Q: What is the target, and where might a binder sit on it?

A: It is the delta subunit of bacterial ATP synthase. The site considered here is largely helical, with both nonpolar and charged side chains.

Q: Here is the target sequence: MVQQLSSLRGSSAEALQVLGEQVDGDRYTLEEFAALADDLFRAAALLRSEPALRRAVTDVSTPAEAKSSLVHGLLDGKLGAPAVDLLAQAVGLRWVAARDLADAVEHLGVVAAVRSAGRRESVRLSDELFVVAQVVEENAELRIALSDPVRSTDDKRELLRGLLAQRALPATVALVEQALAGSFRSFHAAVSEYQKVAAATQGEGVALVRVARELTEAERTRLEQALSTQYGRPVHLNIEVDPSLLGGMRVEIGDDVIDGTVVSRLDDARRRLAG

And here is the starting minibinder, 64 residues long: MTIEELREKFEEFREAKRNGEISDIEEELKFLFNLGFELLELIRESDDEDDVEEAHILFFEARA

Co-folded model of the target and the binder:
């Protein structure tokens, strides 16, 4: 089941859910998922750069078959058939806002990129994206280089590839490069969303945990279990030690922020059930 | 790599940076990315609680 973007609402959310079947995990080989991801990222970029196209393919007064034929006419032979077929289906669905189509196509590209890494590497992928987010957050010179409007996107891609070479999964590199597209309010926001998609694609949640002092393995296990119980799914922890944090713990998961008092109460409940 | 080897590489890096021997920001960033990836892999793969705890600590120190 494909994880939905939390920002899409109404018919756009329904359309994304329908399209999610086209990127289900058994549909393609890993290599085919990688190619599909690239094609979907290119399709989203095209929709964002061409307002007249975006309006034409989301216009509810235009018959779905005409919009699908336009997609085929424009993209057959230019993108792989899986991507063209997906987009042709997408333009026949109802979107609340014209930008929602491009956002949905990009999201499905992210899901395809995650699936291209394979199930065994999904946690590693999420962890690599976390490291990327942390290093960029802590290095002002890199942030400035990535946000510089004079520097070409190709130059930024080459910079990121050079920095990540030899250790990062190909899917990590693809997603980090896609984070440059400007579809989110910042590079960090894009990478953070991709972490959530990576974990959700494998049926897991992702929690960013900030603590004043390192957790013991036992404490980490208890927190993981408590959050997994509360959210009804496995939860993967990315833990950052921040000594400037005045006491306790802060947990960010999805849109929720949990302070140390809430975490302590979850711990208490778990101990009673275990005892 | 072992946590001891990663700690040693980090301390060599800090010493070199303190001495002005690392002037290329790209070299510094490549080191930080690679260290981060190695540490998270160790945390994910290791059965040794002490190694995992040290890896989290080193990860935090590398941010500074």
């Amino acid at each position: 089941m494909v994880q939905q973007l939390s920002s899409l609402r109404g018919s756009s959310a329904e359309a994304l859910q329908v399209l999610g079947e086209q990127v289900d995990g058994d549909r393609y080989t890993l290599e085919e998922f990688a190619a599909l991801a690239d094609d979907l990222f290119r399709a989203a970029a095209l929709l964002r750069s061409e307002p007249a196209l975006r309006r034409a393919v989301t216009d509810v007064s235009t018959p779905a078959e005409a919009k699908s034929s336009l997609v085929h006419g424009l993209l057959d032979g230019k993108l792989g058939a899986p991507a063209v077929d997906l987009l042709a289906q997408a333009v026949g669905l109802r979107w609340v806002a014209a930008r929602d189509l491009a956002d949905a196509v990009e999201h499905l590209g992210v899901v395809a990129a995650v699936r291209s890494a394979g199930r065994r590497e999904s946690v590693r992928l999420s962890d690599e994206l976390f490291v990327v987010a942390q290093v960029v957050e802590e290095n002002a010179e890199l942030r400035i280089a990535l946000s510089d409007p004079v520097r070409s996107t190709d130059d930024k891609r080459e910079l990121l590839r050079g920095l990540l070479a030899q250790r990062a999964l190909p899917a990590t590199v693809a997603l980090v490069e896609q984070a440059l597209a400007g579809s989110f309010r910042s590079f960090h926001a894009a990478v953070s969303e991709y972490q959530k998609v990576a974990a959700a694609t494998q049926g897991e949640g992702v929690a960013l945990v900030r603590v004043a002092r390192e957790l013991t393995e036992a404490e980490r296990t208890r927190l993981e279990q408590a959050l997994s119980t509360q959210y009804g799914r496995p939860v993967h922890l990315n833990i950052e030690v921040d000594p400037s944090l005045l006491g306790g713990m802060r947990v960010e998961i999805g849109d929720d922020v949990i302070d140390g008092t809430v975490v302590s109460r979850l711990d208490d409940a778990r101990r009673r059930l275990a005892g | 790599m072992t946590i001891e080897e990663l700690r040693e590489k980090f301390e060599e890096f800090r010493e070199a940076k303190r001495n002005g021997e690392i002037s290329d920001i790209e070299e510094e960033l490549k080191f930080l990315f690679n260290l981060g990836f190695e540490l998270l892999e160790l945390i994910r793969e290791s059965d040794d609680e002490d190694d995992v705890e040290e890896a989290h600590i080193l990860f935090f120190e590398a941010r500074a």

How are candidates judged?

A: Each is compared with the template, the best design so far. All structures and outcomes are computed rather than measured, so real binding may differ.

Q: True or false: Phe37Leu/Glu49Asp, in binder helices 2 and 3, would outperform the template.

A: Neither original residue has reliable contacts, since the starting design has no clear placement on the target. False, it is predicted to underperform. It cannot be placed either, so contacts offer no explanation.

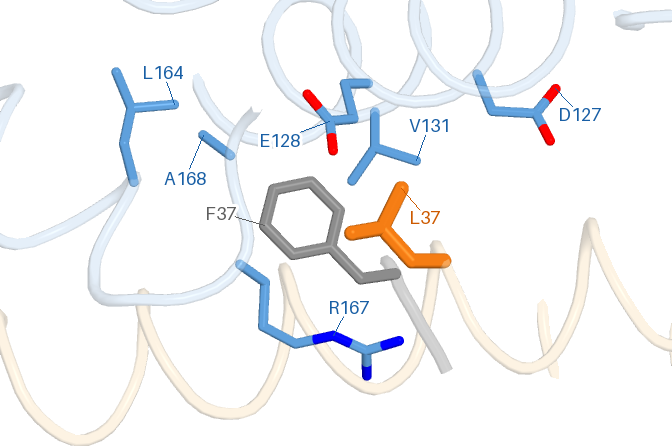
Phe37Leu with target Val131, Leu164 and Arg167; close-ups show old side chains in gray, new ones in orange and target residues in blue. Only one of the repeated predictions is pictured each time, with dashes for its possible hydrogen bonds; the text counts only contacts that most of the models share.

Q: How does Phe33Lys/Gly36Leu, at two helix 2 positions with no known partners, compare in affinity?

A: It is predicted to fall short of the template. Its placement remains uncertain, as does the cause.

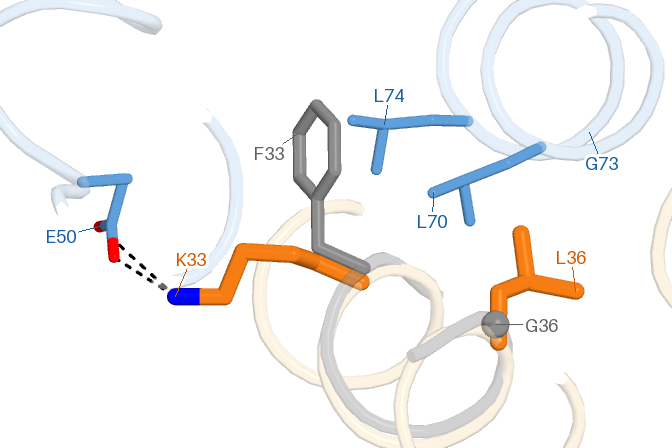
Phe33Lys/Gly36Leu with target Glu50, Leu70 and Leu74, the old binder overlaid on the new pose.

Q: Is the interaction likely to be reinforced by Phe33Leu/Glu38Arg, in the same unplaced helix?

A: No, it is expected to be undermined, again without a dependable structure to say why. The starting design remains the template.

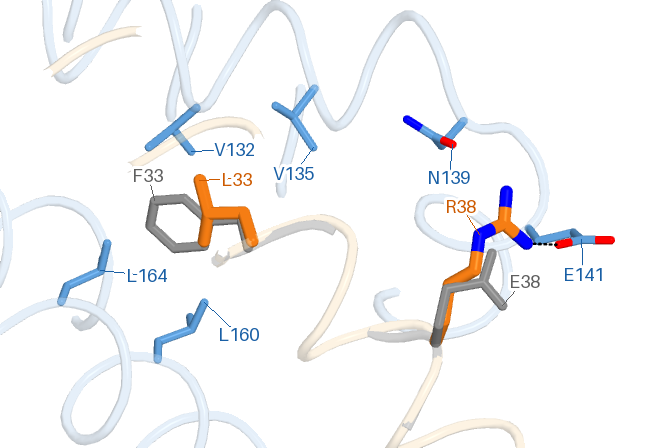
Phe33Leu/Glu38Arg with target Val132, Val135 and Leu164, the old binder overlaid on the new pose.

Q: Would binding be better or worse after Leu32Ile/Asn34Asp/Phe59Tyr, spanning helices 2 and 3, still with no contacts to go on?

A: Better, the prediction says, and this becomes the template. The binder now settles into a defined position: Ile32 rests on target Val135, Asp34 meets target Arg167, and Tyr59 lies against target Phe130 and hydrogen-bonds to Gln134. Any of these might help, but they arrive together.

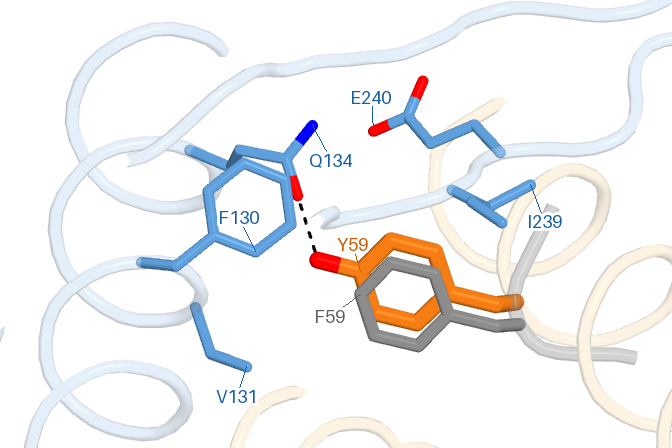
Phe59Tyr with target Phe130, Val131 and Gln134.

Q: What does Leu29Tyr/Phe60Asn do to recognition of the target?

A: Leu29, in helix 2, touches target Asn139, Leu142 and Leu163, while Phe60, in helix 3, touches target Val241. Predicted recognition improves greatly, and both substitutions are kept. Tyr29 lies against target Val135 and Leu142 and hydrogen-bonds to Asn139, whereas Asn60 only grazes target Glu214 and Arg220. A ring with a hydroxyl plausibly suits the partly polar spot around binder position 29, though neither substitution is tested alone.

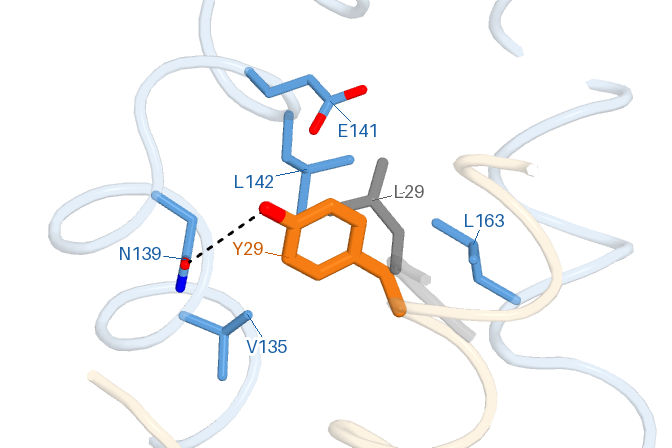
Leu29Tyr with target Val135, Asn139 and Leu142.

Q: True or false: Phe33Tyr would outperform this template.

A: Binder Phe33 nestles among target Val131, Val132, Val135, Leu142, Leu163 and Leu164. False, it is predicted to underperform badly, and the binder loses its clear placement. This nonpolar pocket probably cannot accommodate the added hydroxyl or give it a hydrogen-bond partner.

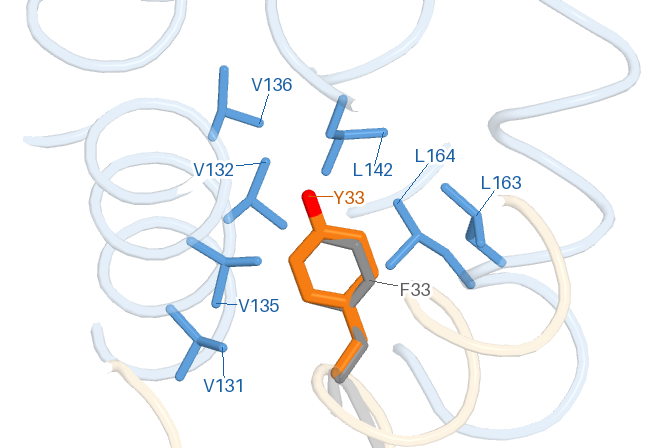
Phe33Tyr overlaid on the earlier pose, with target Val131, Val135 and Leu164.

Q: How does Tyr59Phe compare with the template in affinity?

A: Binder Tyr59 touches target Phe130 and Val131 and hydrogen-bonds to Gln134. The candidate is predicted to outperform the template, and replaces it. The restored Phe59 keeps both nonpolar contacts, while binder Arg63 takes up a hydrogen bond to Gln134 and gives up its salt bridge to target Glu214. The ring, rather than the hydroxyl, seems to be the useful part.

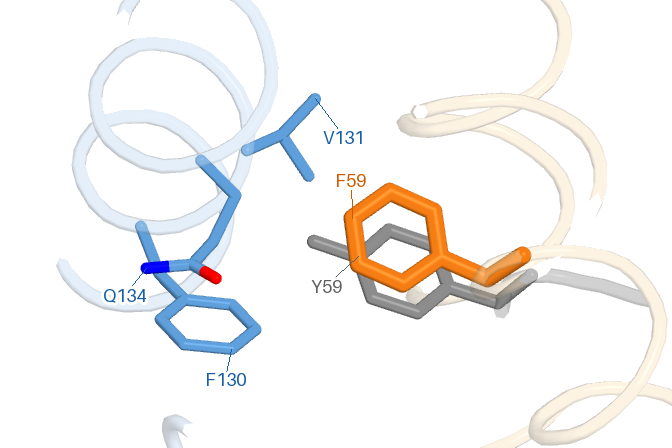
Tyr59Phe with target Phe130, Val131 and Gln134.

Q: Is the interaction likely to be reinforced by Glu28Ala/Arg63Pro?

A: Binder Glu28 sits near the similarly charged target Glu141. Arg63 hydrogen-bonds to target Gln134 and has a backbone hydrogen bond with Asn139. No, binding is expected to be severely undermined. Ala28 has no lasting contact, and Pro63 retains only the backbone bond. Losing the Gln134 bond, or distorting helix 3 with proline, may outweigh any relief from repulsion.

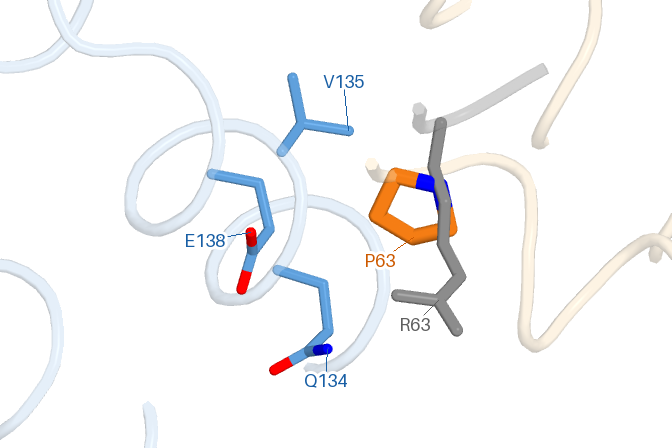
Arg63Pro with target Gln134, Val135 and Glu138.

Q: Would binding be better or worse after Ile25Leu/Glu28Pro?

A: Binder Ile25 leans on target Glu141 and Leu142, with Glu28 near that same glutamate. Much worse, by the prediction. Leu25 trades Leu142 for target Leu159, and Pro28 finds no steady partner. Proline may disturb helix 2, but the altered packing could also be responsible.

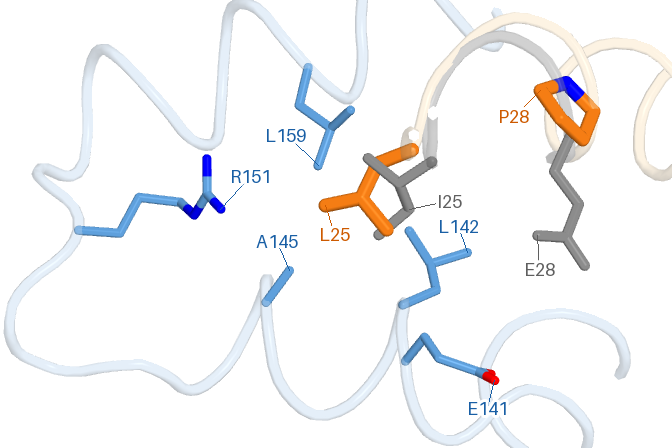
Ile25Leu/Glu28Pro with target Glu141, Leu142 and Leu159.

Q: How does Glu26Gly/Phe33Met/Glu53Lys affect recognition?

A: Binder Glu26 touches target Leu159 and Gly162, Phe33 fills the nonpolar pocket, and Glu53, in helix 3, meets target Glu217. Predicted recognition suffers. Met33 stays in the pocket but misses Leu142, Gly26 and Lys53 scarcely reach the target, and binder Tyr29 loses its hydrogen bond. Looser packing is a plausible cause, though no single substitution can be blamed.

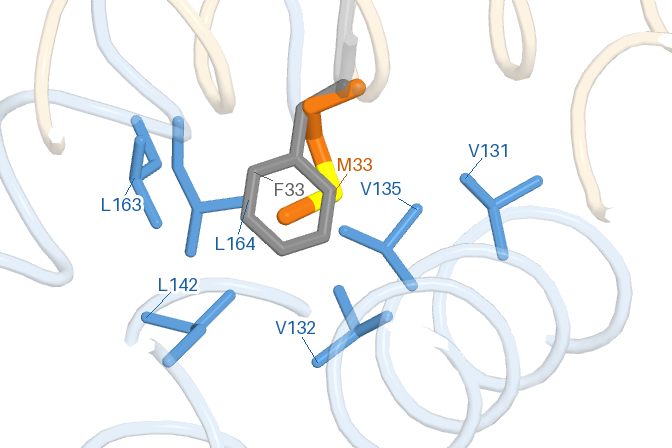
Phe33Met with target Val131, Leu142 and Leu163.

Q: True or false: Glu53Met alone, replacing that contact with target Glu217, would outperform the template.

A: False, predicted binding is far weaker. Met53 shifts to target Glu214, while binder His56 loses target Arg220 and Phe59 loses target Phe130. Helix 3 may sit less snugly, although the contacts do not fully explain so large a drop.

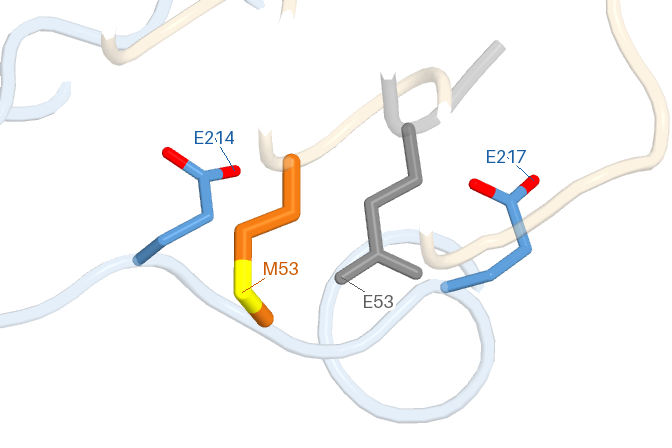
Glu53Met with target Glu214 and Glu217.

Q: How does Tyr29Gln/Lys30Tyr/Ile32Asn compare in affinity?

A: Binder Tyr29 and Lys30 hydrogen-bond to target Asn139 and Gln166 and touch Leu142 and Leu163, respectively, while Ile32 covers target Val135. The candidate is predicted to fall far short, and has no reliable placement. Changing so much packing and hydrogen bonding around the pocket probably unseats helix 2.

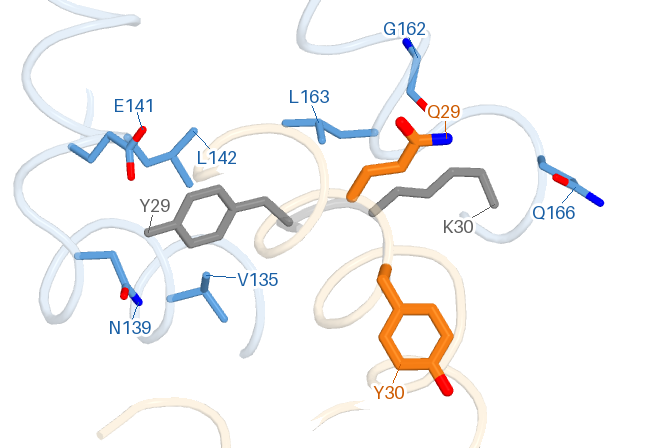
Tyr29Gln/Lys30Tyr overlaid on the earlier pose, with target Asn139, Leu142 and Gln166.

Q: Is the interaction likely to be reinforced by Phe37Lys/Glu53Tyr?

A: Binder Phe37 lies among target Glu128, Val131, Leu164, Arg167 and Ala168, and Glu53 meets Glu217. No, it is expected to be greatly undermined, leaving no trustworthy pose. Lysine would put a positive charge beside nonpolar groups and Arg167, which is probably costly, but binder position 53 is also sensitive on its own.

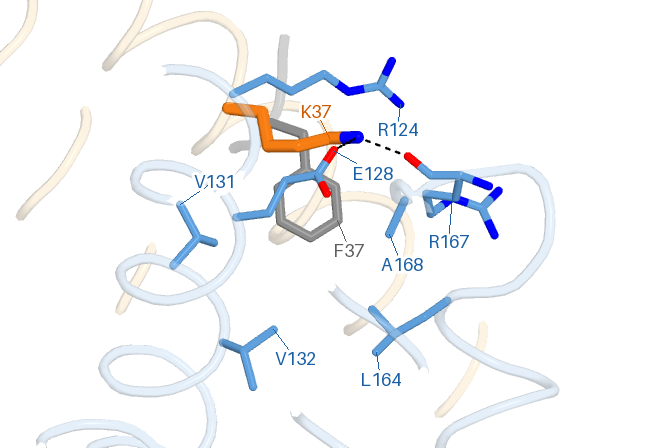
Phe37Lys with target Val131, Leu164 and Arg167.

Q: Would binding be better or worse after Phe33Tyr/Glu38Tyr?

A: Binder Phe33 occupies the pocket, and Glu38 forms a salt bridge with target Arg167. Much worse, according to the prediction, with no definite placement. Phe33Tyr does comparable harm alone, so the cost of removing the salt bridge is unknown.

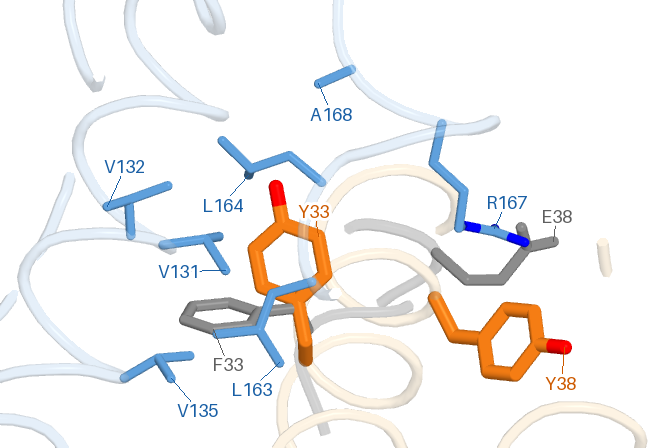
Phe33Tyr/Glu38Tyr with target Val132, Leu164 and Arg167.

Q: What is the effect of Arg44Glu on recognition?

A: Arg44, in binder helix 2, lies along target Val123 and the like-charged Arg124 and forms a salt bridge with Asp127. Predicted recognition suffers greatly. Glu44 pairs with Arg124 instead, but the earlier packing disappears and binder Phe59 loses target Phe130. Arginine's reach and its pairing with Asp127 appear to be worth more than the new salt bridge.

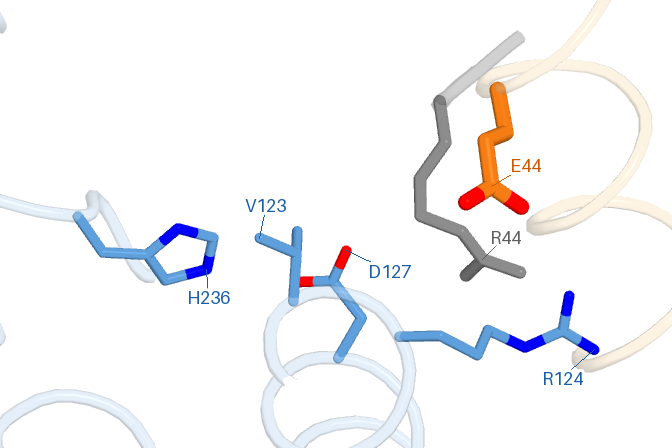
Arg44Glu with target Val123, Arg124 and Asp127.

Q: Which design comes out best overall?

A: The one carrying Leu29Tyr/Leu32Ile/Asn34Asp/Phe60Asn, with position 59 back to phenylalanine. It is predicted to bind far better than the start, through a confidently modelled interface.

Its sequence is: MTIEELREKFEEFREAKRNGEISDIEEEYKFIFDLGFELLELIRESDDEDDVEEAHILFNEARA

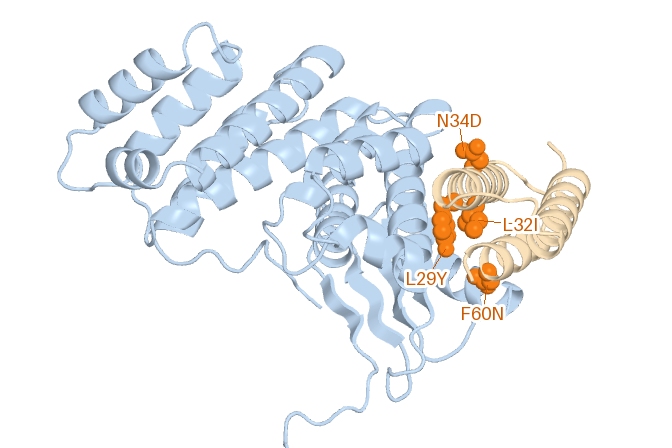
The final complex, with the target pale blue, the binder pale orange and side chains that differ from the start as orange spheres.

Q: What does this target want from a binder?

A: The predictions favor a nonpolar core on binder helix 2, with Phe33 in the target's valine and leucine pocket, flanked by Ile32 and Phe37. Around it they favor side chains that both pack and make polar bonds: Tyr29 to target Asn139, Lys30 to target Gln166 and Arg44 to target Asp127. The binder's acidic Asp34 and Glu38 face target Arg167. On helix 3, they favor a plain aromatic ring at 59, glutamate at 53, and hydrogen bonds from Asn60 and Arg63 to target Glu214 and Gln134.

The evidence is clearest at binder positions 33, 44, 53 and 59, each changed alone. There the predictions argue against a hydroxyl on either ring, charge reversal at 44 and methionine at 53. Proline at 28 or 63 and lysine at 33 or 37 also look unfavorable, though these appear only alongside other substitutions.